# Side-chain swaps in a minibinder against LrpC

The target is the HTH-type transcriptional regulator LrpC from Bacilli.

Target sequence: MDRTDRKILSLLENNGRMSMKELAHEVSLTAPATKERVNKLEESGVIKGYKTEISLEKLDRSITAFILFETDRCKDFYQFSLNHPEVLECHRLAGQYSYLIKISTFSMETLEDFVDEAIKYGKSSTHLIFSSASKNVFSGEEM

Starting minibinder: GLLAEFDALIREAEEAGASPEDLARYRRGRGVLDHLLNAPADQDYTVIADEPPEVSPEATDNERAARRIHMRSAELLIEAARRRRRRR

The predicted pose of the binder on its target:
């Protein structure tokens, strides 16, 4: 993966709807050459896909938490979690805890309802998210 | 109390020109604070927050206030979770 590929990835991380024409302009290539590079990144799996970033705040669904779960009923808990519409992420852990889940709810009451159901599978530790920060894989240094 | 202090922080954030996104987060935080303090303590919670970057020496008074308000609001939520635990 060369410098041009890293710039393509950076641009697409910031705007997944960028046209091939716009992308080619930014990396100083022809549109066909740029398309070939993007296709190779997709075929190799470096680009796993494209997603829409959705505002939980605008959906009035922004009570968010990480929940650490200790359970000896891992298969049952996993299915419970994946079938629950408010669960956004489910991660299997090594060590003391079995799972880390991320959930978004409309209220503290609906979060508590989830936890009340979930503790039938084991013990939980609920960590309310007040604020967080994240970064893109290809930060501005490669541009 | 803690709710009154949080309400004062929200007013201060508005006066400092906080973004709509920050104000929404603070208003949500106020609702969480109220729940932690006043709703039945059937479950324990912790509260997590990022630590914002240090402000630059060239930062405006509003930018300095924004960082301070963020940090203080997180502290109030953490304290509310601690008080809730003591009530159980």

All structures and binding effects here are computed predictions about the interface, not measurements.

## The binder's strand and the loop leading into it

The first swap is tyrosine 45 to alanine. This binder loop residue rests against the target's Met108, Thr126 and Leu128 and hydrogen-bonds to its Glu112. Given this swap, the binder is predicted to bind far worse. No reliable bound arrangement emerges, probably because a methyl group replaces neither the ring's packing nor the hydroxyl's bond.

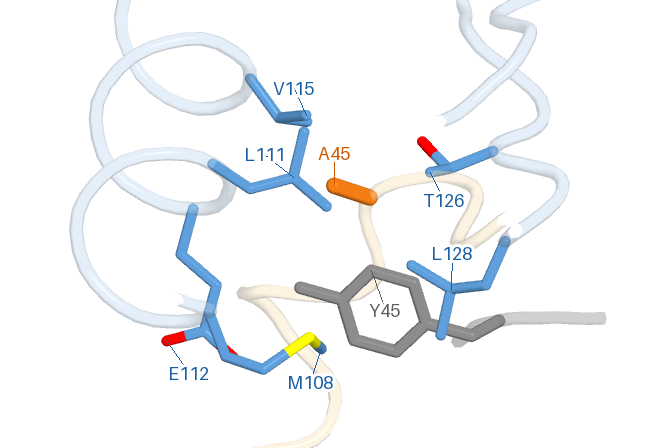
Tyrosine 45 (gray) to alanine (orange), overlaid on the starting pose, with target residues including Met108, Glu112 and Leu128 in blue. Throughout, dashed lines are the polar contacts of just the one model drawn; the description keeps to bonds found in a majority of the models.

Next door is threonine 46 to tryptophan. The binder's Thr46 pairs its backbone with target Thr126 and Leu128, and both touches and hydrogen-bonds to target His127. The tryptophan variant binds better in the prediction and becomes the parent sequence. It keeps the backbone pairing and lies against His127 without the hydrogen bond. Broad ring-to-ring contact may outweigh that bond and the few contacts lost elsewhere.

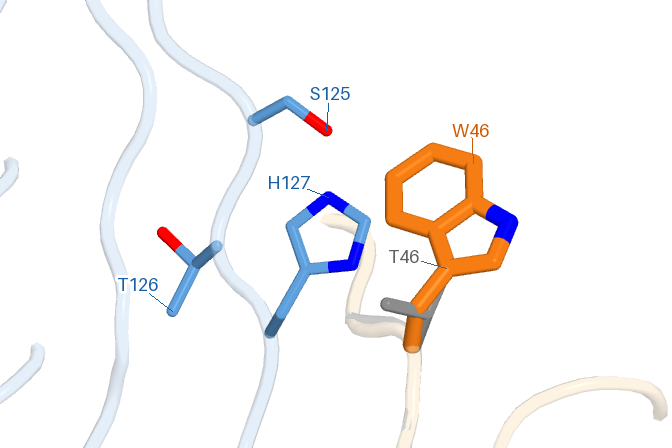
Threonine 46 to tryptophan, beside target Ser125, Thr126 and His127.

## Around the target's Phe130 loop and Glu57

Serine 73 to glutamine alters a residue in the binder's third helix that sits against target Phe130. Per the model, binding falls far below that of the parent sequence. Gln73 still touches Phe130, but the binder's Arg25 and Tyr26 no longer do. The longer side chain likely crowds the pocket around that ring, and a new salt bridge from binder Glu21 to target Lys58 does not compensate.

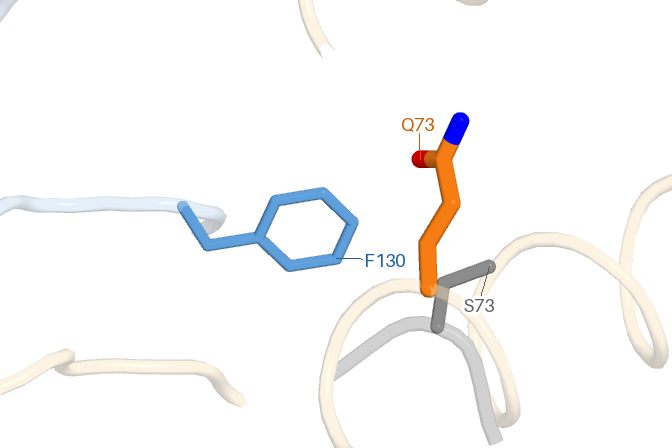
Serine 73 to glutamine, with target Phe130.

Aspartate 50 to leucine lies in the loop after the binder's strand. Asp50 nestles against target Ser131 and Ser132, hydrogen-bonding through both its backbone and its side chain. With leucine present, predicted binding appears greatly diminished, and the complex has no dependable pose. Leucine's side chain cannot accept hydrogen bonds, so the swap probably undoes a polar anchor.

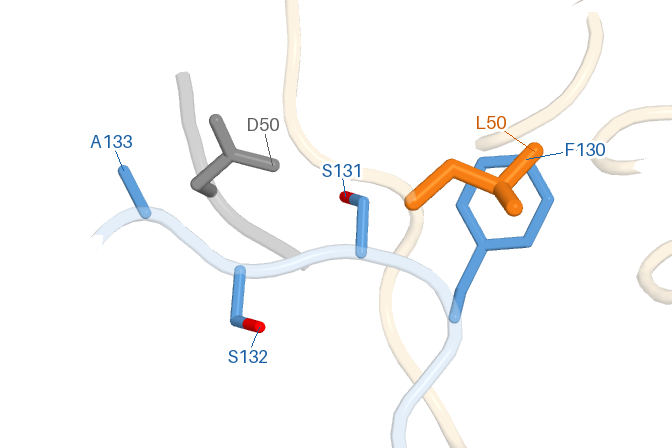
Aspartate 50 to leucine, overlaid on the parent pose near target Ser131 and Ser132.

In the binder's second helix comes arginine 28 to histidine. Arg28 forms salt bridges with the target's Glu57 and Asp60, hydrogen-bonds to its Ser62 and touches its Ile63. If the binder takes histidine here, it is expected to bind far worse. The model cannot place it with confidence. A short, mostly neutral ring presumably fails to reproduce arginine's reach and charge.

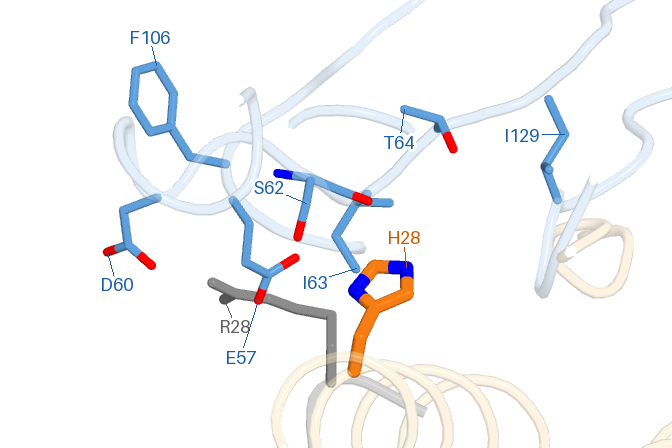
Arginine 28 to histidine, overlaid on the parent pose near target Glu57, Asp60, Ser62 and Ile63.

Tyrosine 26 to isoleucine, on the same helix, replaces a ring that leans on target Phe130. This variant is predicted to bind worse. Ile26 makes no lasting target contact, which suggests that being hydrophobic is not enough without the reach of the aromatic ring.

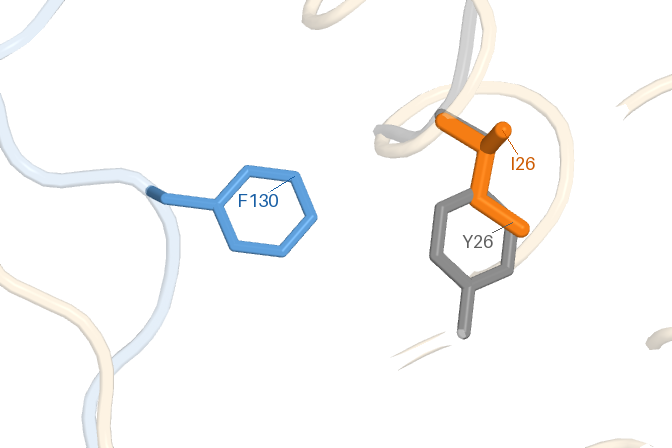
Tyrosine 26 to isoleucine, with target Phe130.

## The binder's strand and second helix

One variant combines valine 32 to phenylalanine with isoleucine 48 to phenylalanine. The binder's Val32 touches target Met108, while its Ile48 touches target His127 and pairs with the backbone of Leu128 and Phe130. Per the model, binding moves downward from the parent sequence.

Phe32 now reaches target Ile63 and Leu128 as well. Phe48 keeps the backbone pairing but trades His127 for target Phe66, Ile129 and Ser132. Meanwhile, binder Arg28 loses its bond to target Ser62, and binder His35 its packing against target Glu112. The added bulk may displace useful neighbors, though neither swap can be blamed alone.

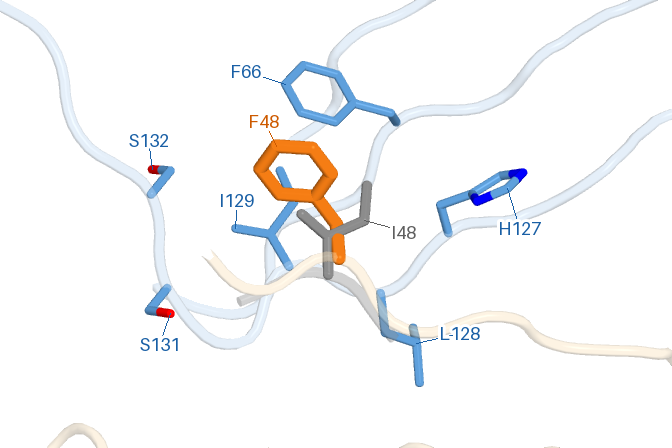
Isoleucine 48 to phenylalanine, among target Phe66, His127, Ile129 and Ser132.

Another pair is valine 47 to tyrosine and aspartate 50 to asparagine. The binder's Val47 only grazes target Leu128 and Phe130, whereas its Asp50 bonds to target Ser131 and Ser132. With both swaps present, modelled binding appears sharply reduced, and no convincing pose is found. Tyrosine may be too large for the strand position, or the neutral amide may be a poor substitute for the carboxylate. This variant cannot separate the two.

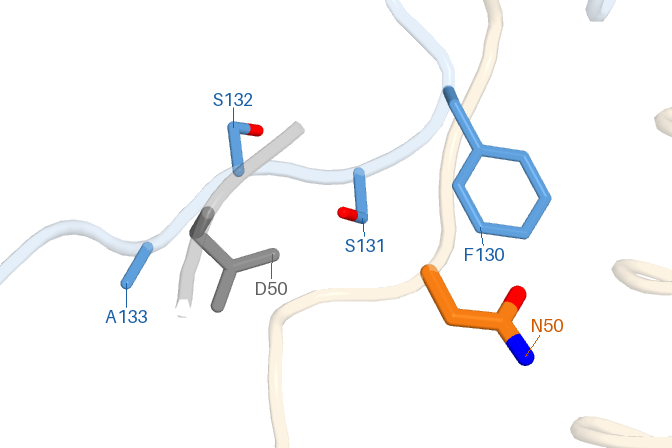
Aspartate 50 to asparagine, overlaid on the parent pose along target Phe130 to Ala133.

Arginine 28 to alanine comes together with tryptophan 46 to serine. The arginine engages target Glu57, Asp60, Ser62 and Ile63, and the tryptophan covers target His127. Given both swaps, the binder is predicted to bind worse. Ala28 just brushes Ser62, while Ser46 keeps the strand pairing and hydrogen-bonds to His127. Lost salt bridges and lost ring packing could each contribute.

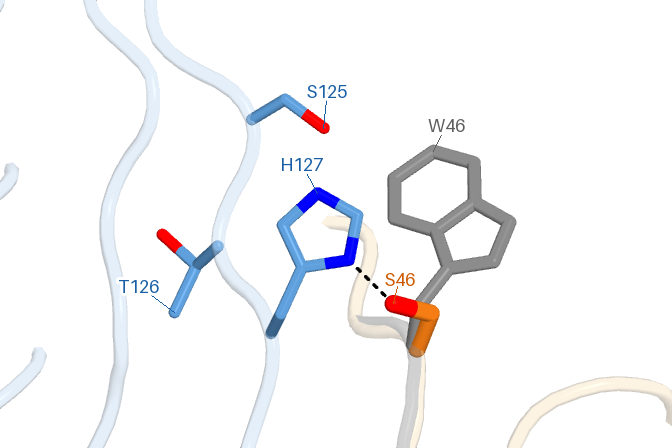
Tryptophan 46 to serine, beside target Ser125, Thr126 and His127.

Arginine 28 to leucine changes that same salt-bridging residue on its own. The leucine variant binds worse in the model. It lies against target Ser62 and Ile63 but forms no salt bridges, so charge probably matters here. Histidine's larger penalty may reflect an awkward ring shape on top of the missing charge.

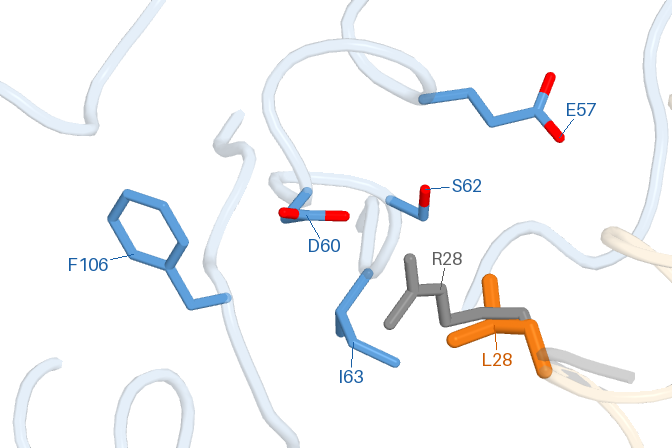
Arginine 28 to leucine, facing target Glu57, Asp60, Ser62 and Ile63.

## Along the target helix carrying Glu112

The next variant has histidine 35 to tyrosine and aspartate 42 to asparagine. His35, in the binder's second helix, contacts target Met108 and Glu112 and hydrogen-bonds to the latter. Asp42, in a binder loop, has no consistent partner on the target. Per the model, binding moves upward, and both swaps join Trp46 in the parent sequence.

Tyr35 keeps the Glu112 bond and spreads over target Met108 and Glu109, while Asn42 skims Glu112. The larger ring may fit this helix better, and removing a negative charge near an acidic surface may also help. The credit cannot be divided.

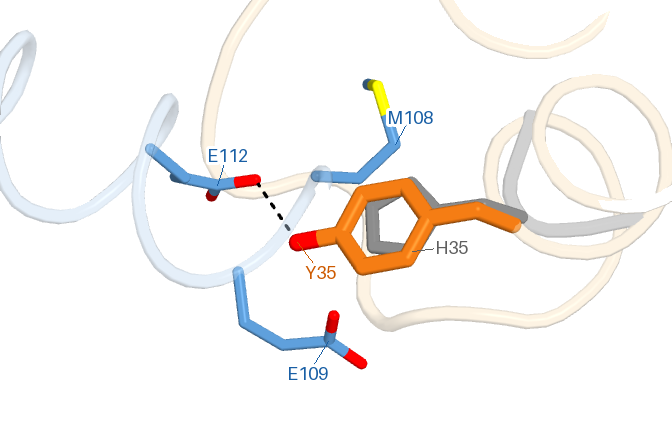
Histidine 35 to tyrosine, against target Met108, Glu109 and Glu112.

Tyrosine 45 to tryptophan revisits the binder ring that contacts target Met108, Thr126 and Leu128 and bonds to Glu112. In its presence, computed binding appears much weaker. Trp45 adds packing against target Leu111 and Glu112 but loses the hydrogen bond, and binder Gln43 no longer rests on Glu112. The site seems to need tyrosine's hydroxyl and size more than extra surface.

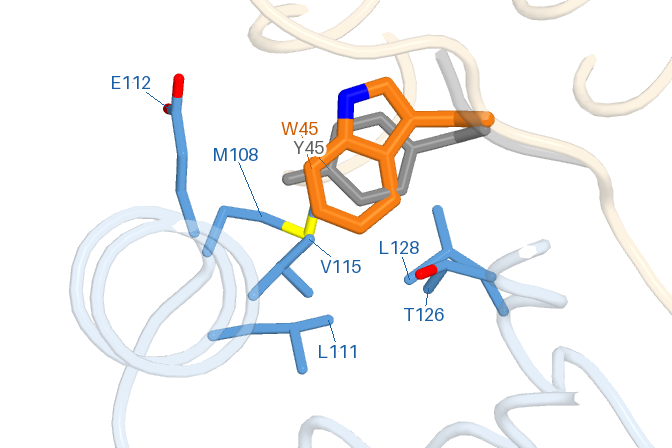
Tyrosine 45 to tryptophan, among target Met108, Leu111, Glu112 and Leu128.

In the same binder loop is glutamine 43 to arginine. Gln43 touches the target's Glu112 and Val115 and hydrogen-bonds to its Asp116. If given arginine, the binder is expected to bind about the same, so the parent sequence keeps glutamine. Arg43 forms salt bridges with both acids, but the binder's Tyr35 and Arg84 lose their bonds to Glu112. The new charge apparently competes for a partner that is already engaged.

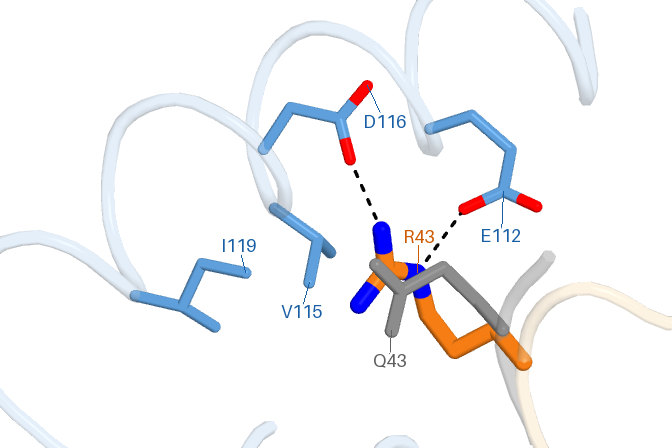
Glutamine 43 to arginine, near target Glu112, Val115 and Asp116.

Tyrosine 35 to asparagine changes the binder residue lying over target Met108 and Glu109 and bonding to Glu112. The asparagine variant is predicted to bind far worse, with no trustworthy pose. Its short amide probably cannot supply the packing and reach of histidine or tyrosine. The position clearly matters in the model, but this does not settle which swap produced the earlier gain.

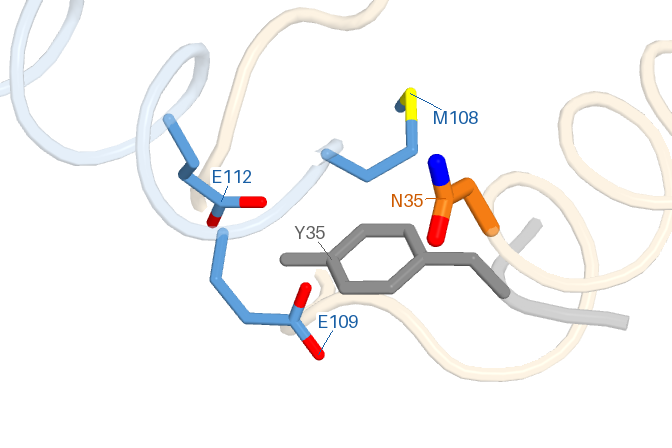
Tyrosine 35 to asparagine, overlaid on the parent pose by target Met108, Glu109 and Glu112.

Tyrosine 45 to leucine puts an aliphatic side chain where the ring meets target Met108, Glu112, Thr126 and Leu128. Per the model, binding drops relative to the parent sequence. Leu45 retains only Thr126 and Leu128, and binder Gln43 loses its bond to target Asp116. Leucine plausibly fills part of the space that alanine leaves empty without tryptophan's crowding, but none of the three supplies the hydroxyl.

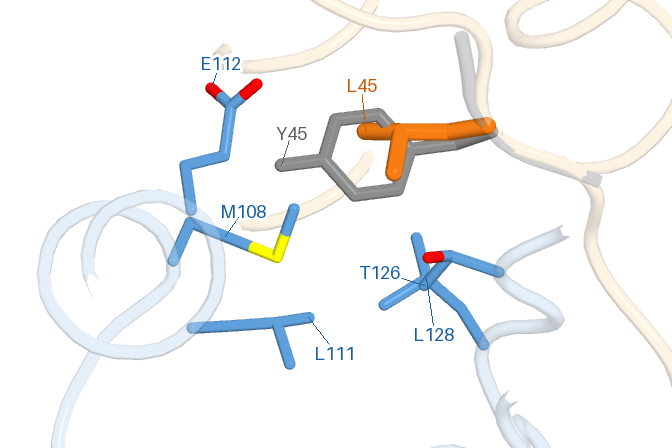
Tyrosine 45 to leucine, among target Met108, Glu112, Thr126 and Leu128.

## The binder loop beyond Asp50

Valine 55 to proline affects a binder loop residue with no persistent target contact. With proline present, predicted binding appears enhanced, and the swap is kept. Pro55 has no stable contact either, so the contacts do not explain the gain. Proline might stiffen the loop in a favorable shape.

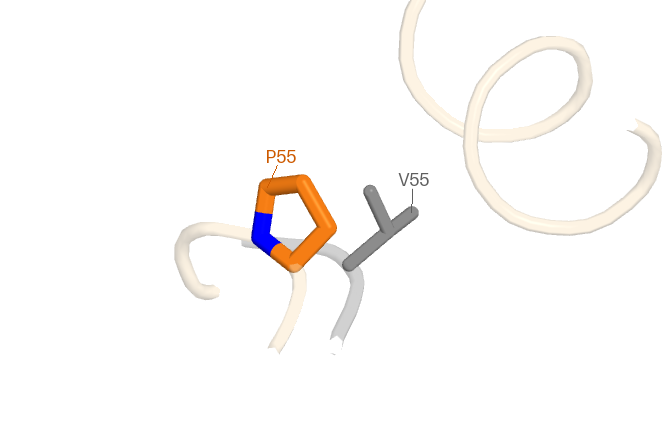
Valine 55 to proline, with no target residue close enough to be drawn.

## The interface as a whole

The best design carries Tyr35, Asn42, Trp46 and Pro55. It has a confidently modelled interface and is predicted to bind far better than the starting minibinder.

Final sequence: GLLAEFDALIREAEEAGASPEDLARYRRGRGVLDYLLNAPANQDYWVIADEPPEPSPEATDNERAARRIHMRSAELLIEAARRRRRRR

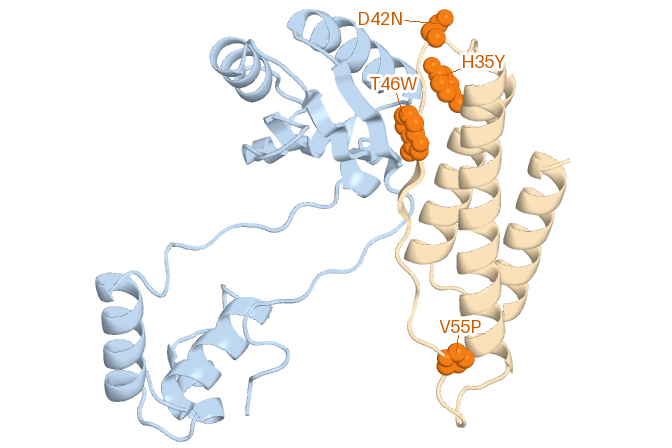
The final complex, with the target pale blue, the binder pale orange and the side chains changed from the start as orange spheres.

The predictions favor a binder strand that pairs, through positions 46 and 48, with the target backbone from Thr126 to Phe130, and that lays tryptophan against target His127. On either side, they favor binder Tyr45, which combines packing with a bond to target Glu112, and binder Asp50, which bonds to target Ser131 and Ser132.

In the binder's helices, they favor a long, positive Arg28 facing target Glu57, and an aromatic Tyr26 and small Ser73 around target Phe130. They also favor binder Tyr35 over target Met108, together with a neutral Asn42, and proline at binder loop position 55.

They argue against shrinking the binder's side chain at 35, lengthening it at 73 or enlarging 32 and 48 together, and they show no benefit from another positive charge at 43. Above all, they disfavor trading the polar bonds at binder positions 28, 45 and 50 for hydrophobic packing alone.